Scientist: The target is bacterial small ribosomal subunit protein bS18: MAFKKKFAPRRKFCRFCADKELPIDYKRADILRDFITERGKIIARRITGTCAHHQRVLTREIKRARQMALLIYTATHSSDVKKKSIL

The starting minibinder is: PSPAERLATRMFDYAEENDPGALGREIRLLGEHARLMRDPNADPREAERVLRRMRRIGRRTERRMERAQ

Here is the predicted structure of the unmutated complex.
Amino acid sequence: MAFKKKFAPRRKFCRFCADKELPIDYKRADILRDFITERGKIIARRITGTCAHHQRVLTREIKRARQMALLIYTATHSSDVKKKSIL
Amino acid sequence: PSPAERLATRMFDYAEENDPGALGREIRLLGEHARLMRDPNADPREAERVLRRMRRIGRRTERRMERAQ
């Protein structure tokens, strides 16, 4: 019956402070993707509401996730075959 | 470090400076893959397609890095 949809209100407080079960972990890219723009930039604190402490942790774990994604590529590409002359 | 780890580090340093969008797309795809792997109803072929997209991005980044040397 009530099928009106509304735009979500902007977040005004840190989700990680409010929910201790929400991990900031490079292995949880499903969570981290909500804090990264489509262009790959970390979304500003004033938009997400993330506090300064958790923003630092988030930035560190996003950097780790970027490195893991590249390692997945290089490990599955058999780089010894492709890169033996350079390595 | 292993050869794969050394290459990943070089690619990360390159992309952070020259193509940070590629890193963002990789993380978004990694997140989609993780969601699909947790979903017992997901089609495994969708997960494979996501991995292929990530591999294509990685290959393009590697080629660009090599040409910049």

All structures and binding outcomes discussed here are computed, not measured.

What happens with glutamine in place of Ala4 and asparagine in place of Gly24 on the binder?

Colleague: The pair is computed to be unfavorable. Gln4 keeps alanine's contacts with target Thr74 and Ala75, while Asn24 adds packing and hydrogen bonds to target Arg66 and the Gly40 backbone. These contacts don't explain the setback.

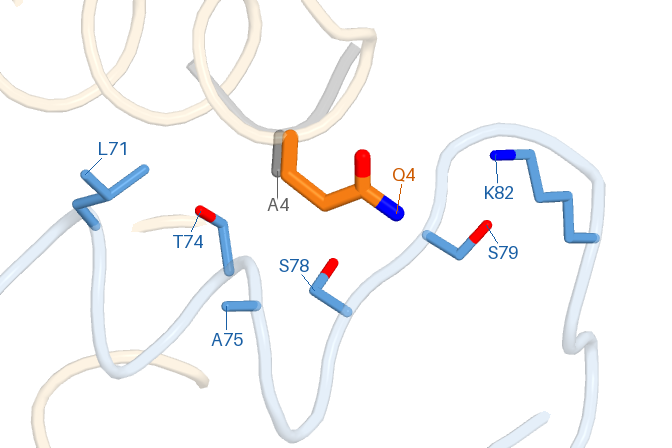
Glutamine in place of Ala4 near target Thr74 and Ala75, with the old side chain gray, the new one orange and target residues blue. Each close-up shows one of several predicted models, with close polar atoms joined by dashes; some don't hold up in repeat predictions, and the text doesn't count them.

Scientist: And glutamate in place of Arg38, with proline in place of Glu62?

Colleague: That is predicted to be strongly deleterious, with no reliable binding arrangement. Binder Arg38 normally forms a salt bridge with target Asp30, and Glu62 hydrogen-bonds to target Tyr73. Charge reversal or proline's disruption of the third helix could be responsible.

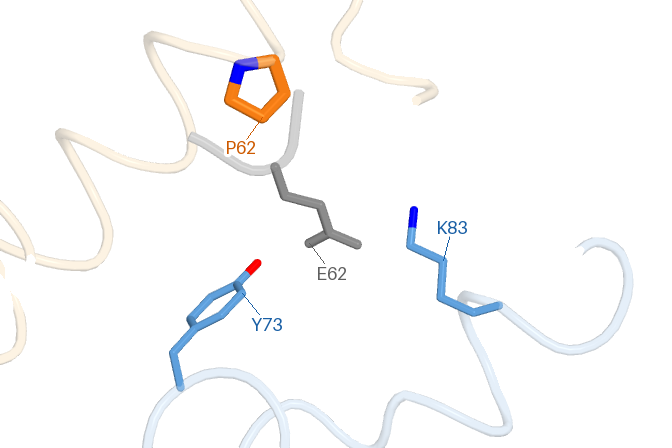
Proline in place of Glu62, overlaid on the earlier pose beside target Tyr73.

Scientist: What about phenylalanine in place of Arg10?

Colleague: It is computed to be very unfavorable, leaving the binder's placement uncertain. Arg10 has no consistent target contact, so the interface offers no explanation.

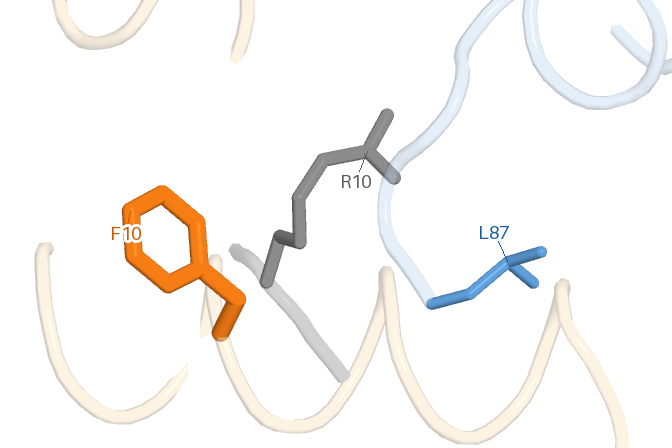
Phenylalanine in place of Arg10, with target Leu87.

Scientist: Suppose we combine alanine in place of Leu7, glycine in place of Ala8 and aspartate in place of Glu62?

Colleague: Together they are predicted to be highly deleterious, and no dependable complex emerges. The original residues rest against target Thr74, Leu70, Leu71 and Tyr73. Shortening them may strip away packing, and glycine may loosen the first helix.

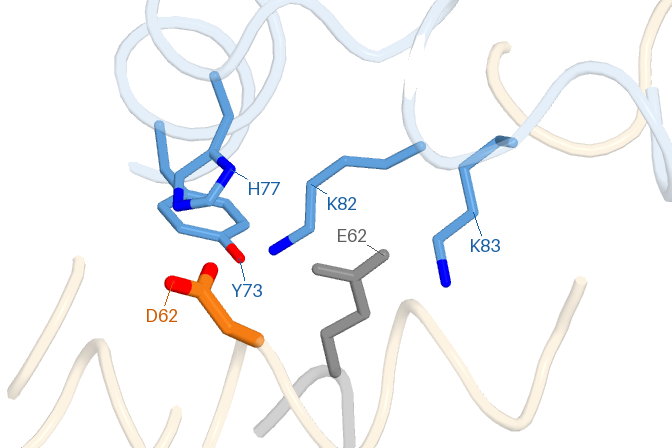
Aspartate in place of Glu62, overlaid on the earlier pose near target Tyr73 and His77.

Scientist: And phenylalanine in place of Leu7 by itself?

Colleague: This is computed to be strongly unfavorable, with no settled binding mode. Leucine sits against target Thr74, where a rigid aromatic ring may fit poorly.

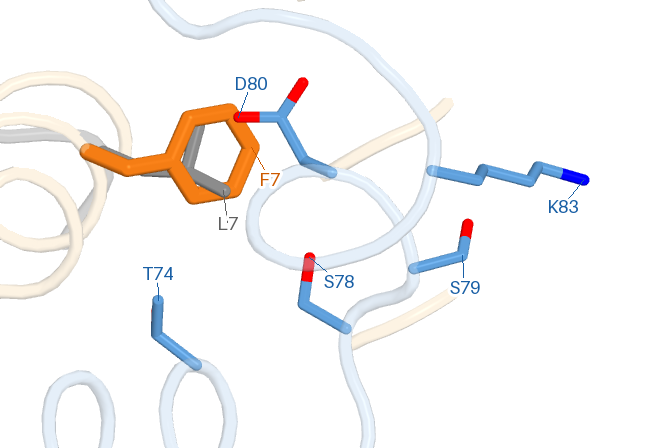
Phenylalanine in place of Leu7, near target Thr74 and Ser78.

Scientist: How about threonine in place of Leu7, aspartate in place of Ile27 and serine in place of Arg55?

Colleague: The combination is predicted to be severely deleterious and cannot be placed reliably. Ile27 lies against target Ile36, Ala65 and Arg66, where burying a charge could be costly. Losing Leu7's packing, or Arg55's against target Tyr73 and His77, may also matter.

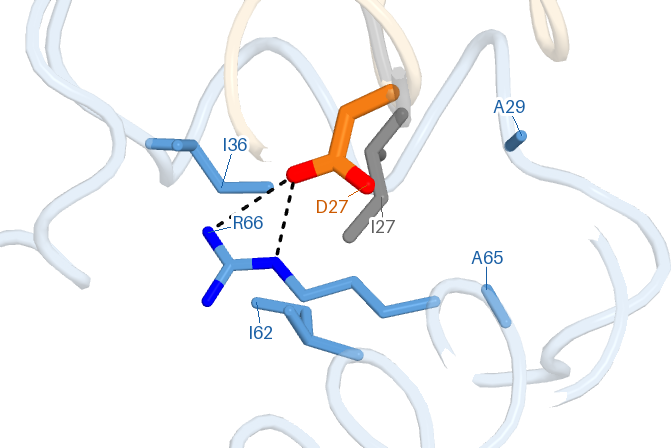
Aspartate in place of Ile27, among target Ile36, Ala65 and Arg66.

Scientist: What does alanine in place of Gly58 do?

Colleague: It is predicted to be neutral. The added methyl meets target Tyr73, which glycine only grazes, but brings no evident benefit. The starting sequence remains the working design.

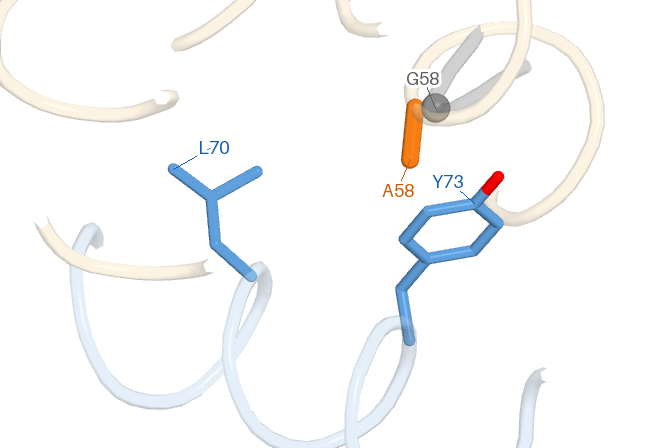
Alanine in place of Gly58, with target Leu70 and Tyr73.

Scientist: And arginine in place of Glu16?

Colleague: That substitution is computed to be very unfavorable, with no trustworthy bound position. Glu16 lies at the fringe of target Lys63 and Arg66, so a positive charge there is plausibly repelled.

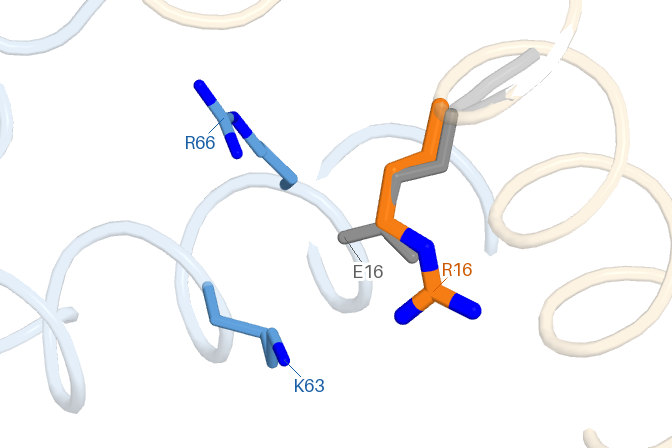
Arginine in place of Glu16, overlaid on the earlier pose beside target Lys63 and Arg66.

Scientist: What about histidine in place of Glu62?

Colleague: It is predicted to be beneficial and enters the working design. Histidine preserves the hydrogen bond and packing with target Tyr73 and also reaches His77, suggesting that a ring suits this aromatic patch. Elsewhere, binder Leu51 gains contact with target Ile72, while the first helix loses some packing.

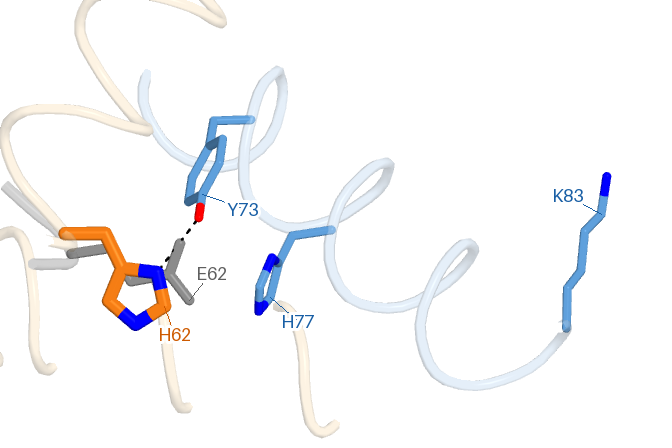
Histidine in place of Glu62, beside target Tyr73 and His77.

Scientist: On that background, how does glutamine in place of Glu26 fare?

Colleague: The variant is computed to be favorable and is carried forward. Either residue only brushes target Ala69 and Leu70, so direct contacts don't explain it. Removing a charge beside this nonpolar surface may help.

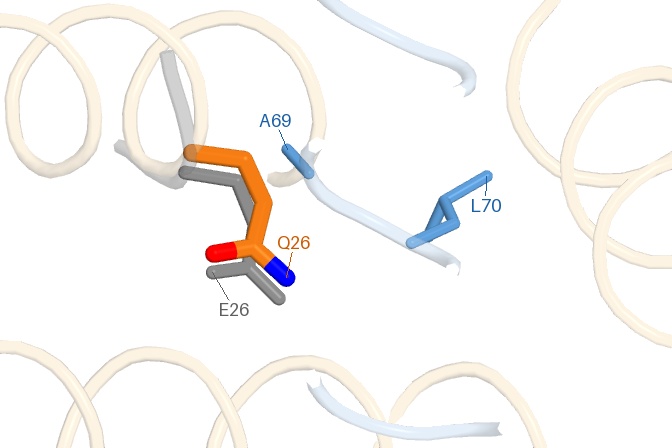
Glutamine in place of Glu26, near target Ala69 and Leu70.

Scientist: And serine in place of Phe12, with leucine in place of Ile27?

Colleague: These are predicted to be beneficial, and both are kept. Leu27 retains target Ile36 and Ala65 while trading Arg33 and Arg66 for the nonpolar Ala29 and Leu32. Ser12 gives up phenylalanine's packing against target Arg66, which now forms a salt bridge with binder Glu16. Either substitution could supply the gain.

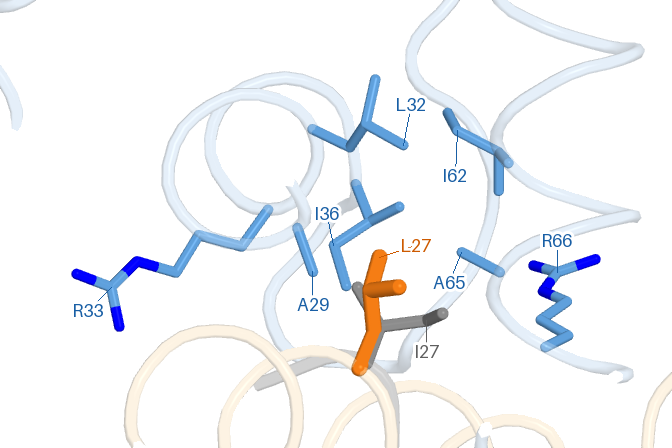
Leucine in place of Ile27, among target Ala29, Leu32, Ile36 and Ala65.

Scientist: What of tryptophan in place of Tyr14, alanine in place of Gly21 and serine in place of Asp43?

Colleague: The set is computed to be favorable and joins the working design. Ala21 keeps glycine's backbone hydrogen bond to target Arg39, while positions 14 and 43 have no persistent target contact before or after. Alanine might steady the second helix, but its contribution isn't isolated.

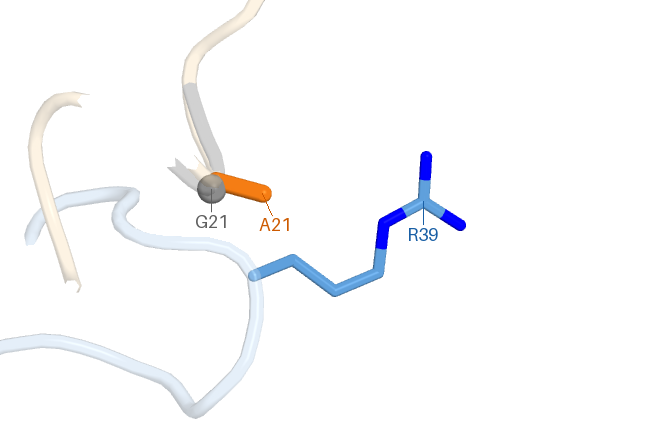
Alanine in place of Gly21, beside target Arg39.

Scientist: How about alanine in place of Ser12?

Colleague: That is predicted to be neutral, so serine stays. Both merely skim target Gln67 and Leu70, suggesting the hydroxyl adds little.

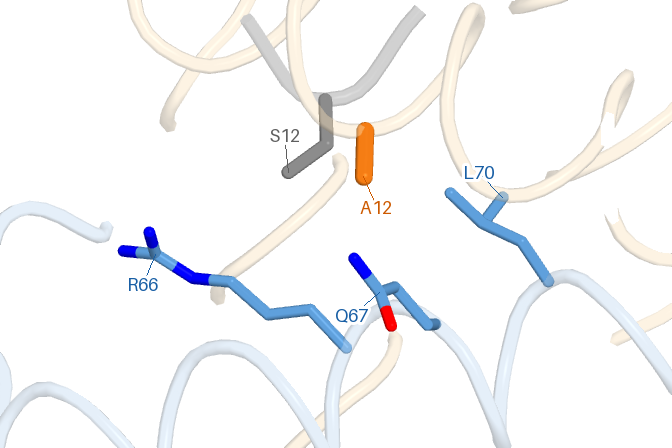
Alanine in place of Ser12, near target Arg66, Gln67 and Leu70.

Scientist: And valine in place of Leu23?

Colleague: Valine is computed to be unfavorable. It still contacts target Arg66, but binder Ala21 loses its bond to target Arg39, and binder Leu27 loses target Leu32 and Arg33. The shorter, beta-branched side chain may shift the second helix.

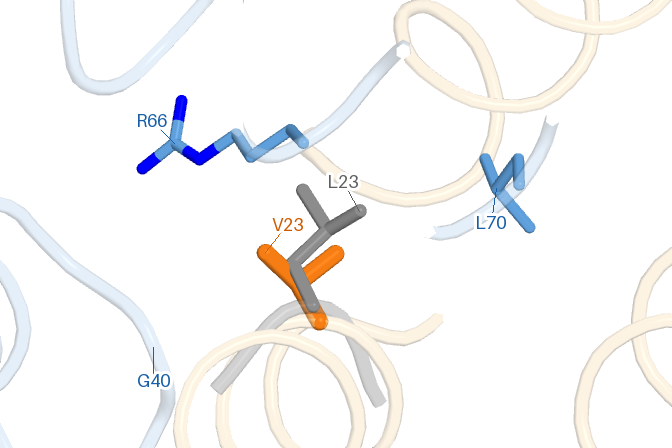
Valine in place of Leu23, with target Gly40, Arg66 and Leu70.

Scientist: What happens with histidine in place of Gln26 and methionine in place of Arg38?

Colleague: This pair is predicted to be deleterious. His26 sits more closely against target Ala69 and Leu70, and Met38 removes a like charge near target Arg28. However, the salt bridge to target Asp30 disappears, which may outweigh both.

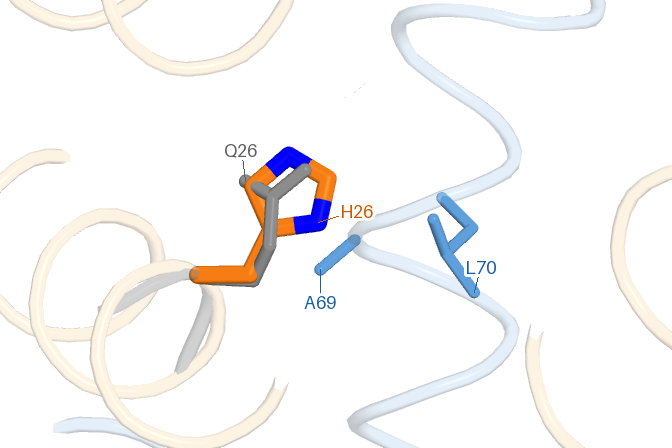
Histidine in place of Gln26, beside target Ala69 and Leu70.

Scientist: And aspartate in place of Glu5, with asparagine in place of Leu30?

Colleague: They are computed to be strongly unfavorable. Position 5 hardly reaches target Leu71 either way. Asn30 keeps target Ala29 and Ala69 but loses Ala65. A polar amide in this hydrophobic patch is the likelier cause, though the substitutions aren't separated.

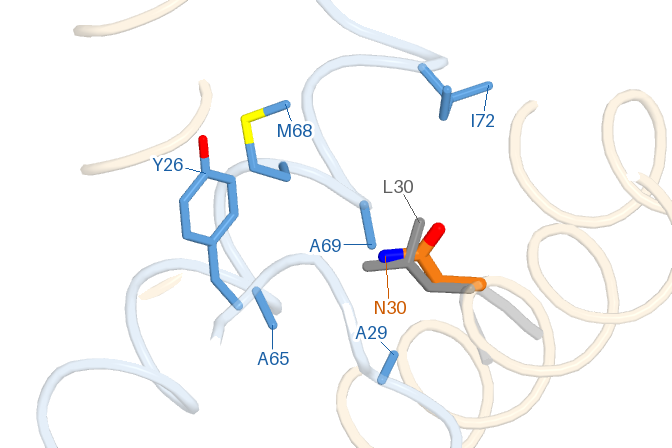
Asparagine in place of Leu30, among target Ala29, Ala65 and Ala69.

Scientist: Which design comes out best overall?

Colleague: The working design carrying Ser12, Trp14, Ala21, Gln26, Leu27, Ser43 and His62 is computed to be far more favorable than the start: PSPAERLATRMSDWAEENDPAALGRQLRLLGEHARLMRDPNASPREAERVLRRMRRIGRRTHRRMERAQ

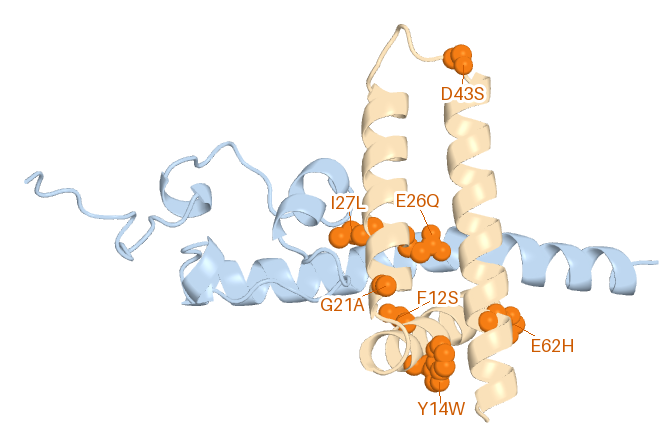
The final complex, with the target pale blue, the binder pale orange and side chains that differ from the start as orange spheres.

Scientist: So what does this target want from a binder?

Colleague: The predictions favor leucines along the binder's second helix: Leu23 against target Arg66, Leu27 against target Leu32, Ile36 and Ala65, and Leu30 against target Ala29, Ala65 and Ala69. On the first helix, Ala4, Leu7, Ala8 and Met11 cover the target's stretch from Leu70 to Thr74. On the third, Leu51 and Met54 meet target Ile72, and a hydrogen-bonding ring, His62, suits target Tyr73 and His77.

Around that core they favor complementary charges, with binder Glu16 facing target Arg66 and binder Arg38 facing target Asp30. They also favor uncharged glutamine at binder position 26 and a preserved backbone bond from position 21 to target Arg39.

They argue against reversing those charges, putting polar residues at binder positions 27 or 30, or using valine at 23 or phenylalanine at 7 or 10, although the evidence for 27, 30 and 38 comes only from combined substitutions.